Target, an SMI1/KNR4 family protein from Streptomyces (possibly a single domain of it): MTVHPADRSWQRIETWLAEHAPRTFDSLRPPASADAISAAADELRMKFPADLVESLRCHDGVSPGHGLFQFPGGDLPLGIDAILRRGRMDQQLWNRVGEDHPDETYWHPEFLMFADSNPPDGLVLDCREGATFGAVGTHLKRYPCRSPGPP

Starting design, a 90-residue minibinder: DEDEDDDYRYRIRKFVTSDGELVITITRVDADEDDDDDDDLGPKEVELEPPLTFGSPAALLELFAKILEENGEDLTPQDILKIYKRIQER

Computed backbone of the complex, before any changes:
């Protein structure tokens, strides 16, 4: 089997970070175990897209500290334990609140946050089976309208 | 007429501190702006209407690898969206 695209991209990122930004390189955690990934998917009743799994098999999120690896928007990749904990909370909230407030929710029980920096904002993965499976989006709660002051 | 909100660019800057820490920022740059924008950063400004689809985890990593390997260039909001869309279609 050929090298997965996520693994190839990680190799390029690692090569650059090791040479130019070693503190940030050191923040990348070791691989998650395949068993932990499978258990999390089973518990959340989701299928995880293959490239999420392959990414976690390269690095299980980031270690605490300074200079952490971040996606360009500032979102930290979550390790599998954090993904599972967040997924439980989001599904529980959906089951209790989201169905009762359809105008206030842009969520689905099979959406999975896999990177965040300031909840509830972060990067979301669509794990619903179908045409959008594996799609990434950003989750932004509504933010205040900024209007210029009158004279 | 489309001369509102699309007359600015996003500048990606990367630098490494003396401690070896990577810092990447995305700032909005208007045509004659000499102040940094505080609320209008690029991808964080894009509202998600569910589901917003612009790629995959692999495509996001590929975008990041390209950002690291290229020297800083100013990017428009449309350039950012094209990068996401290109990666999604791969």
């Amino acid at each position: 089997m050929t090298v997965h695209p996520a693994d190839r991209s990680w190799q390029r990122i690692e090569t650059w970070l090791a040479e130019h930004a070693p503190r940030t390189f050191d923040s990348l955690r070791p691989p998650a175990s395949a068993d932990a990934i499978s258990a999390a998917a089973d518990e959340l009743r989701m299928k995880f897209p293959a490239d999420l799994v392959e990414s976690l098999r390269c690095h299980d999120g980031v270690s605490p500290g300074h200079g952490l690896f971040q996606f360009p928007g500032g979102d930290l990749p979550l390790g599998i334990d954090a993904i599972l904990r967040r997924g439980r909370m989001d599904q529980q909230l959906w089951n209790r609140v989201g169905e009762d407030h359809p105008d206030e929710t842009y969520w689905h029980p099979e959406f999975l946050m896999f990177a965040d920096s300031n909840p509830p904002d972060g990067l979301v993965l669509d794990c619903r089976e179908g045409a959008t499976f594996g799609a990434v989006g950003t989750h932004l709660k509504r933010y205040p309208c900024r209007s210029p002051g009158p004279p | 007429d489309e001369d509102e909100d699309d007359d600015y660019r996003y500048r990606i800057r990367k630098f490494v501190t003396s401690d070896g820490e990577l810092v990447i920022t995305i700032t909005r740059v208007d045509a004659d702006e000499d102040d940094d924008d505080d609320d209008d950063l690029g991808p964080k400004e894009v509202e998600l209407e569910p589901p917003l689809t612009f790629g995959s985890p692999a495509a996001l990593l590929e975008l990041f690898a390209k950002i690291l390997e290229e020297n800083g260039e100013d990017l428009t909001p449309q350039d950012i969206l094209k990068i996401y869309k290109r990666i999604q279609e791969r």

The site on the target combined helical residues, including Ile13, Trp16, Thr24 and Asp51, with a loop carrying Phe69, Phe71 and Pro72 and strand residues such as Phe114 and Val136. The binder met it mainly with its first two strands, its second helix and the loop leading into that helix. All structures and binding changes reported here were computed, and none was measured. Each variant was made from the best design so far, called the reference, and compared with it.

## Variant 1: G55S

Binder Gly55, in the loop before the second helix, only grazed target Gly134, Ala135 and Val136. The G55S variant was predicted to engage the target about as strongly as the reference, and was not kept. Ser55 still brushed Gly134 and Ala135, while the binder shifted and brought its Pro51 against target Thr138. This peripheral position apparently had room for a small side chain but gained little from it.

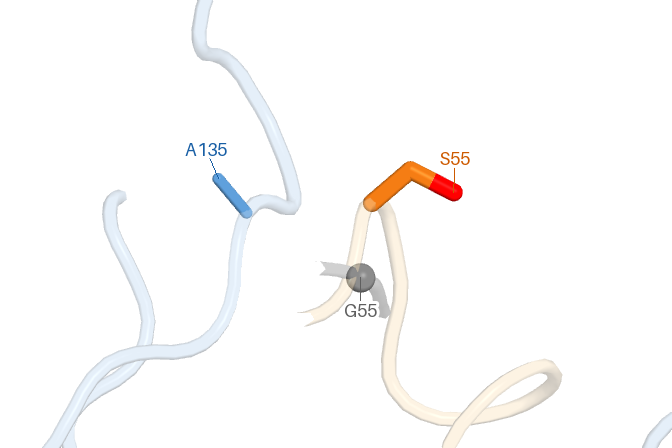
G55S beside target Ala135, with the old side chain in gray, the new one in orange and target residues in blue, as in all the close-ups. Each close-up shows one of several predicted models, with close polar atoms joined by dashes; the discussion ignores those that don't recur across predictions.

## Variant 2: L22V, E47Q, L61E and A65M

Binder Leu22, on the second strand, lay against target Trp16, Leu17 and Thr24, and loop residue Glu47 touched target Tyr143. In the binder's second helix, Leu61 contacted target Ala6, Trp10, Ile13 and Phe71, and Ala65 touched target Arg12. Judged against the reference, the four edits conferred greatly diminished predicted binding and were discarded. The variant could not be placed reliably on the target. L61E is a plausible cause, since burying a carboxylate among nonpolar side chains is costly, but its effect could not be separated from the others.

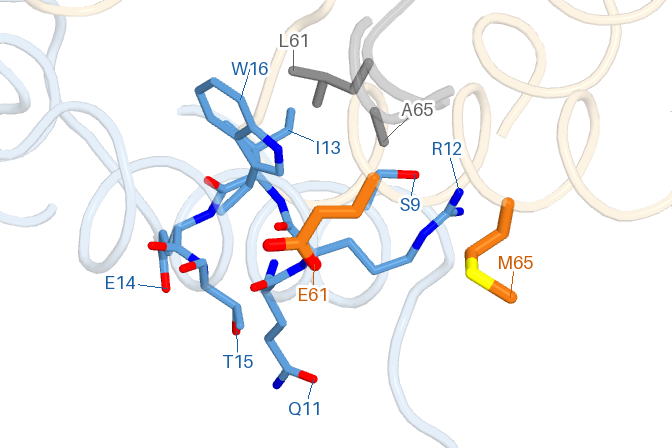
L61E and A65M, laid onto the earlier design's pose, near target Ser9, Arg12, Ile13 and Trp16.

## Variant 3: T53R

Binder Thr53, a loop residue, made only glancing contact with target Ala135 and Val136. The computed outcome of T53R was a large loss of binding, and the reference stood. No dependable bound arrangement emerged. Arginine is longer than threonine and positively charged, but the marginal contacts of Thr53 did not explain so large an effect.

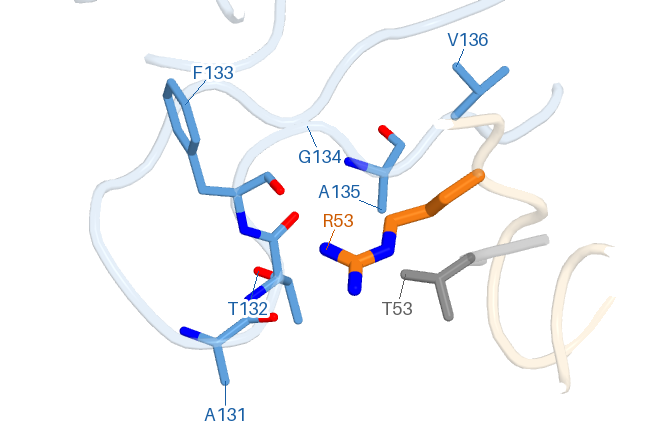
T53R, laid onto the earlier design's pose, beside target residues Ala131 to Val136.

## Variant 4: L52M

Binder Leu52, in the same loop, had no consistent contact with the target. The modeled complex suggested that L52M left binding essentially unchanged, and the edit was dropped. Met52 did not engage the target either, and binder Glu21 lost its contact with target His66. Exchanging similarly sized nonpolar residues away from the interface probably altered little that mattered.

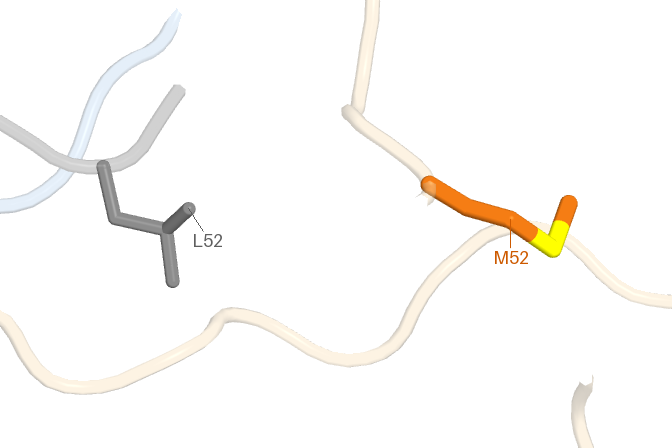
L52M, with the old binder laid onto the new pose and no target residue close enough to be drawn.

## Variant 5: L60Q

Binder Leu60, in the second helix, rested on target Phe71 and Phe114. Predicted affinity with L60Q declined sharply from the reference, so leucine was retained. The variant had no well-defined position on the target. Glutamine is close to leucine in size, but its amide needs hydrogen-bond partners, which two phenylalanine rings would be unlikely to supply.

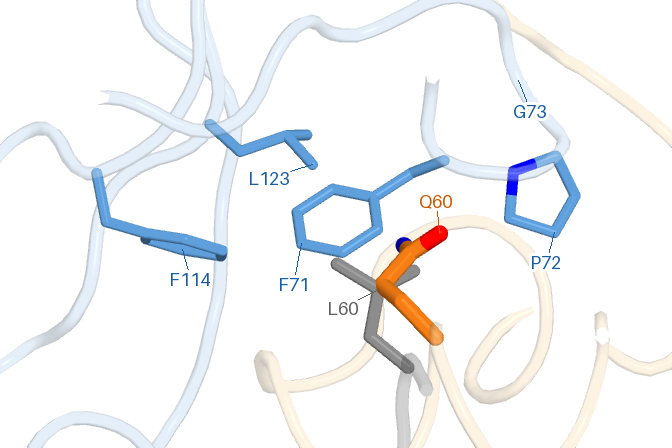
L60Q near target Phe71, Pro72, Gly73, Phe114 and Leu123.

## Variant 6: L22N

Binder Leu22 packed against target Trp16, Leu17 and Thr24 and made a backbone hydrogen bond to Thr24. The computed change in binding for L22N was a large decrease, and the edit was rejected. The model found no convincing way to dock this variant. A polar amide probably suited the tryptophan and leucine surface poorly. The other variant that had shortened this side chain, with valine, also fared badly, although it carried additional edits.

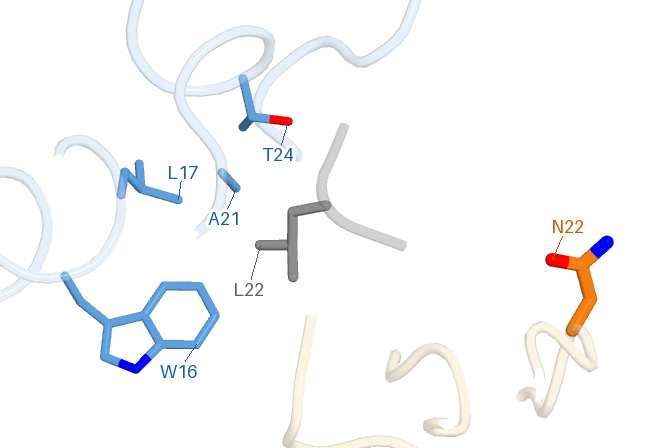
L22N, laid onto the earlier design's pose, near target Trp16, Leu17, Ala21 and Thr24.

## Variant 7: L60A

This edit shortened binder Leu60, which contacted target Phe71 and Phe114, to a methyl group. The L60A variant was expected to bind about as strongly as the reference and did not replace it. Ala60 kept Phe71 but no longer reached Phe114, and the binder moved so that its Phe54 met target Leu123, perhaps compensating. Together with L60Q, this suggested that nonpolar character mattered more than size at position 60.

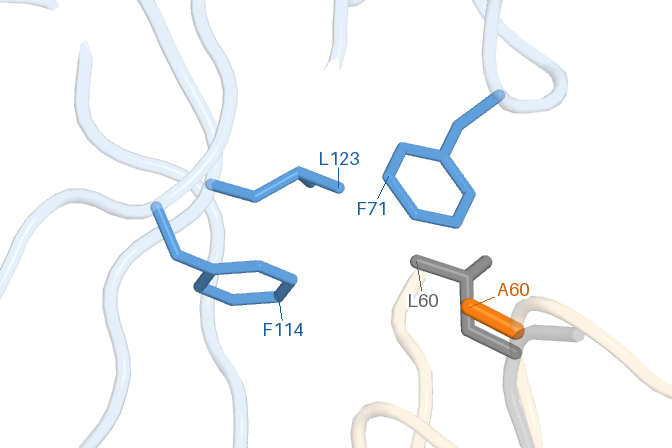
L60A with target Phe71, Phe114 and Leu123.

## Variant 8: I24F

Binder Ile24, on the second strand, did not steadily touch the target. Relative to the reference, I24F conferred no appreciable change in predicted binding and was not adopted. Phe24 reached target Pro72 and the pose shifted, with binder Phe64 gaining target Phe71 while binder Val16 lost target His20. The gains and the loss may have offset each other.

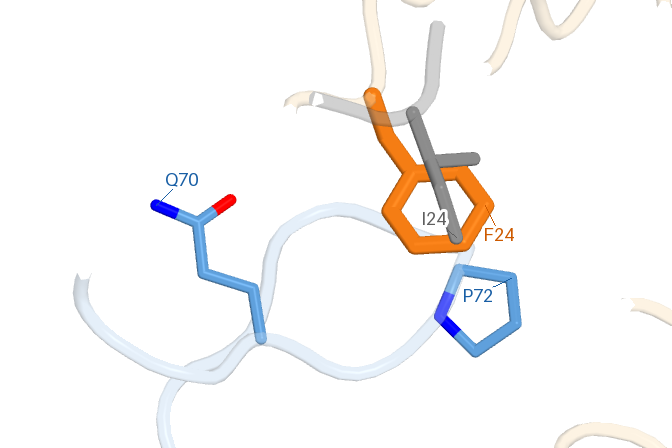
I24F beside target Gln70 and Pro72.

## Variant 9: F64M

Binder Phe64, in the second helix, sat against target Ile13, Phe69 and Pro72. The predicted outcome of F64M was a gain in binding, and this variant became the reference. Met64 touched the same target residues, so the contacts alone did not account for the gain. A flexible, unbranched side chain may have fitted this nonpolar surface more comfortably than a rigid ring.

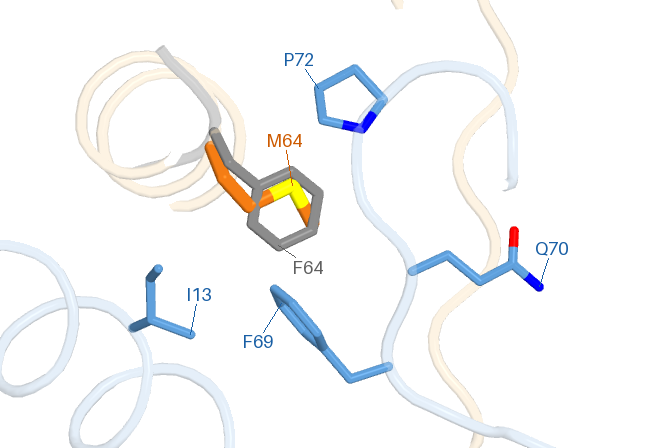
F64M among target Ile13, Phe69, Gln70 and Pro72.

## Variant 10: L63F

The neighboring binder residue, Leu63, contacted target Pro72. The modeled complex suggested that L63F tightened binding substantially, and the edit was carried forward with F64M. Phe63 stayed on Pro72, while the binder shifted, its Lys14 and Val16 leaving target Trp16 and its Ile67 leaving Pro72. Aromatic rings often stack favorably on proline, so the gain may have reflected a better contact with the same partner.

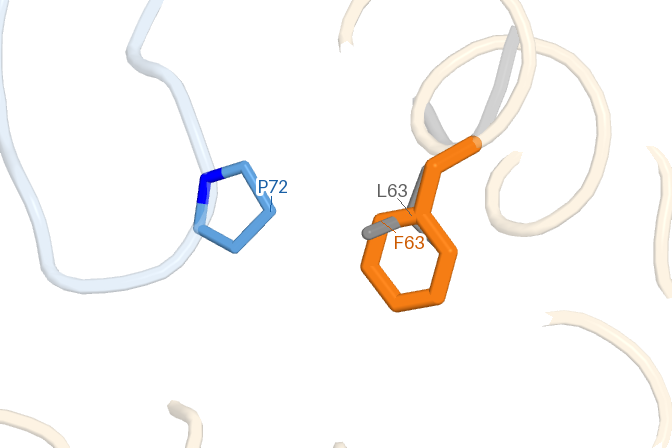
L63F against target Pro72.

## Variant 11: N71L

Binder Asn71, in the loop after the second helix, made no stable contact with the target. Expected affinity with N71L fell far below that of the reference, and asparagine was kept. Leu71 also stayed clear of the target, but binder Glu62 lost its hydrogen bond to target Ser9 and its salt bridge with target Arg12. Asparagine often stabilizes the turn at the end of a helix, so the effect may have arisen indirectly through the binder's own structure.

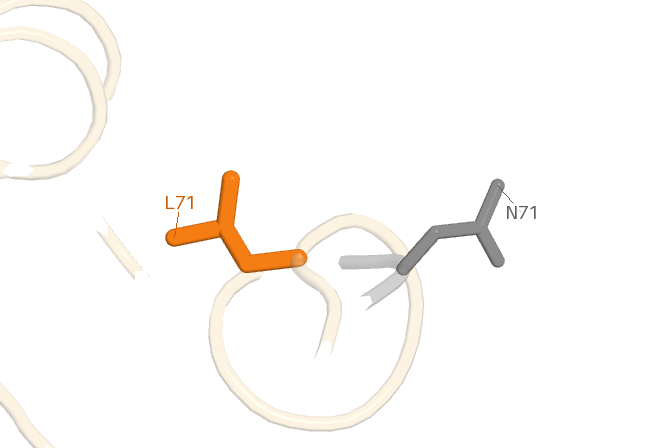
N71L, with no target residue close enough to be drawn.

## Variant 12: G20Y

Binder Gly20, at the start of the second strand, formed backbone-to-backbone hydrogen bonds with target Arg23 and Thr24. For G20Y, the model gave a large decrease in binding, and the variant was set aside. Tyr20 held no lasting contact with the target. Binder Val16 also lost target His20 and Ala21, although binder Ala65 gained target Ser9. Glycine probably allowed a close approach or a backbone conformation that tyrosine could not match.

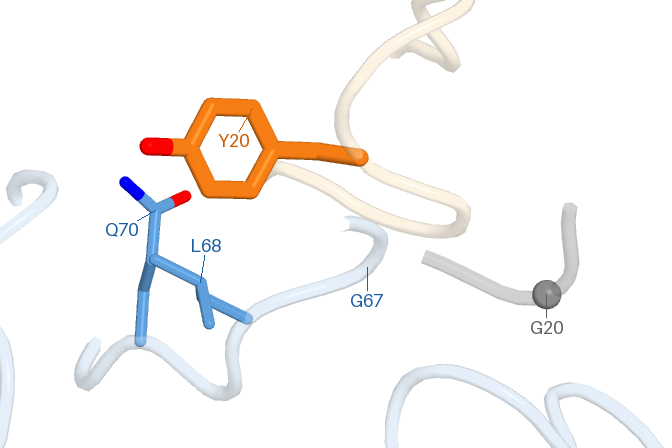
G20Y, with the old binder laid onto the new pose, near target Gly67, Leu68 and Gln70.

## Variant 13: T53R

T53R was repeated on the reference carrying L63F and F64M, in which binder Thr53 skimmed target Val136 and Gly137. The variant was predicted to engage the target about as strongly as that reference and was not kept. Arg53 only grazed Val136. The earlier loss therefore seemed not to be intrinsic to arginine here, and the improved design may have tolerated it better.

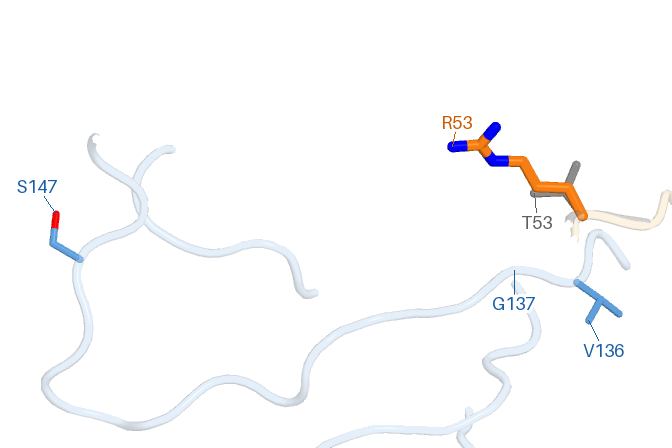
T53R near target Val136, Gly137 and Ser147.

## Variant 14: P50M, G55S, P57L and A58S

In the binder loop, Pro50 had no regular target contact and Gly55 brushed target Gly134 and Ala135. At the start of the second helix, Pro57 lay on target Asp51, Leu52, Leu125 and Val136, and Ala58 touched target Ala6 and Asp51, with a backbone hydrogen bond to the latter. Judged against the reference, the four edits conferred improved predicted binding, and all were carried forward.

Met50 reached target Pro72 and made a backbone hydrogen bond to target Thr138, while Ser55 remained marginal. Leu57 packed on target Asp51, Leu52 and Phe114 and gained a backbone hydrogen bond to Asp51, and Ser58 added a further hydrogen bond to that aspartate. Elsewhere, binder Glu49 gained target Leu140, binder Ser56 lost its bond to Asp51, and binder Phe54 stopped packing on target Val136.

Unlike proline, leucine has a backbone NH to donate, and serine adds a hydroxyl, so both could suit a carboxylate at the start of a helix. No single edit could be credited, however, and only G55S had been tested alone, with no predicted effect on the starting design.

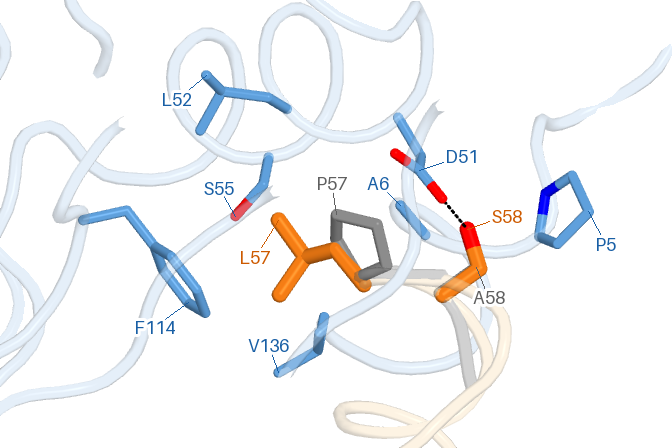
P57L and A58S near target Ala6, Asp51, Leu52, Phe114 and Val136.

## Variant 15: N71L

N71L was applied to the new reference, where binder Asn71 again lacked a steady target partner. The computed outcome was a large loss of binding, and the edit was discarded. Leu71 remained out of contact. Binder Met50 lost target Pro72, and binder Glu49 moved away from target Leu140 and the like-charged Asp121, while binder Phe54 regained packing on target Val136. A second large loss, with different contacts affected, supported a structural role for the asparagine without establishing it.

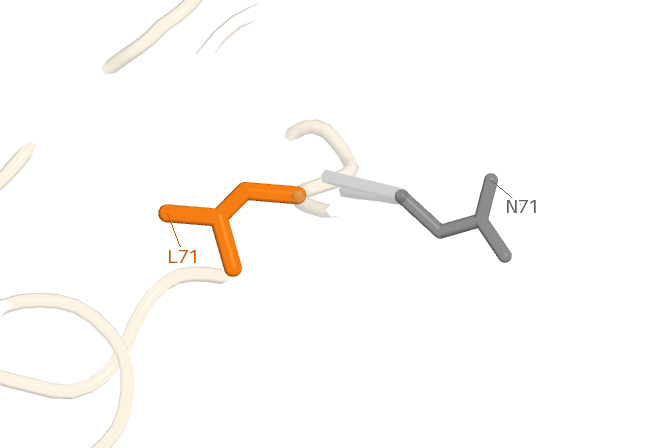
N71L, with no target residue near enough to appear.

## Variant 16: T53R

Binder Thr53 still lightly touched target Val136 and Gly137 in this reference. The modeled complex suggested that T53R did not appreciably change binding, and threonine was retained. Arg53 extended to target Cys145 and Arg146 as well, but all its contacts were faint, which probably explained why the extra reach brought no benefit.

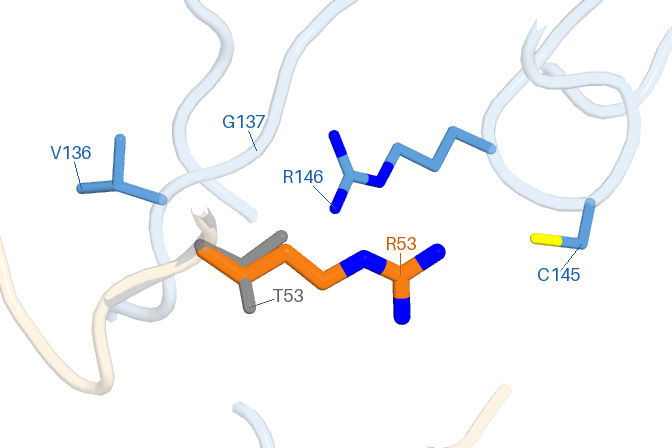
T53R near target Val136, Gly137, Cys145 and Arg146.

## Variant 17: V16G, E49D, F54M and L68I

Binder Val16, on the first strand, contacted target His20 and Ala21, and binder Glu49 lay on target Leu140 near Asp121. Binder Phe54 shared a backbone-to-backbone hydrogen bond with target Val136, and binder Leu68 packed on target Ile13 and Trp16, with a backbone hydrogen bond to Trp16. Predicted affinity with the four edits declined steeply, and the reference stood.

Met54 and Ile68 preserved their predecessors' contacts, whereas Gly16 and Asp49 no longer held the target. Binder Gly20 lost its bond to target Thr24 and binder Met50 left target Pro72, although binder Thr17 gained target Trp16 and His20, and binder Leu22 gained target Leu17. V16G may have removed packing and loosened the strand pair, but no edit was isolated.

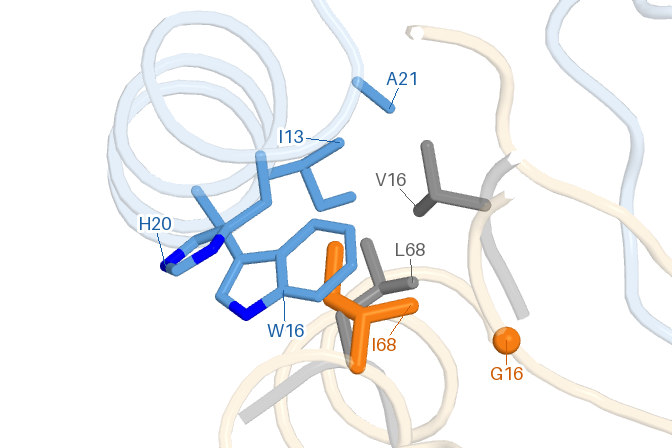
L68I and V16G near target Ile13, Trp16, His20 and Ala21.

## Final design

The best design overall was variant 14, which carried P50M, G55S, P57L, A58S, L63F and F64M. Its interface was modeled with confidence, and it was predicted to bind far better than the starting design.

Final sequence: DEDEDDDYRYRIRKFVTSDGELVITITRVDADEDDDDDDDLGPKEVELEMPLTFSSLSALLEFMAKILEENGEDLTPQDILKIYKRIQER

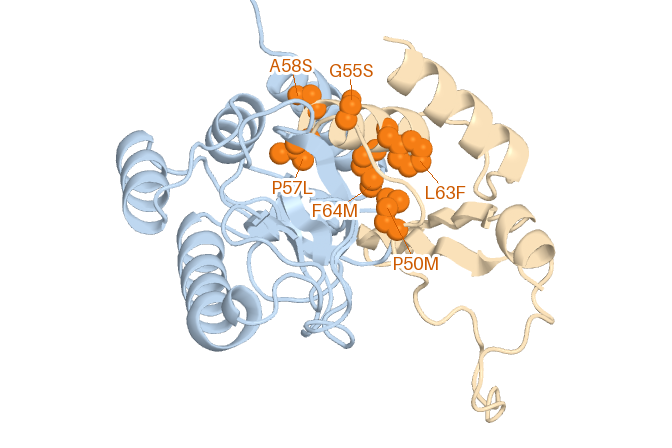
The whole final complex, with the target in pale blue, the binder in pale orange and the side chains that differ from the start as orange spheres.

## What the predictions favored

The predictions favored a nonpolar face on the binder's second helix, covering target Ile13, Phe69, Phe71, Pro72 and Phe114. The clearest gains came from phenylalanine at binder position 63, against Pro72, and methionine at 64. Position 60 accepted leucine or alanine but not glutamine. Binder Leu61 and Leu68 completed this face, although neither was varied alone.

On the binder's second strand, the predictions favored glycine at 20, bonded to the backbone of target Arg23 and Thr24, and leucine at 22, against target Trp16. Binder Met50, near target Pro72, and binder Leu57 and Ser58, donating hydrogen bonds to target Asp51, were supported only as part of a group. The substitutions tried at binder positions 24, 52 and 53 offered no benefit. The changes to avoid were polar side chains at 22 and 60, a bulky residue at 20, and leucine in place of Asn71, which mattered despite having no steady contact with the target.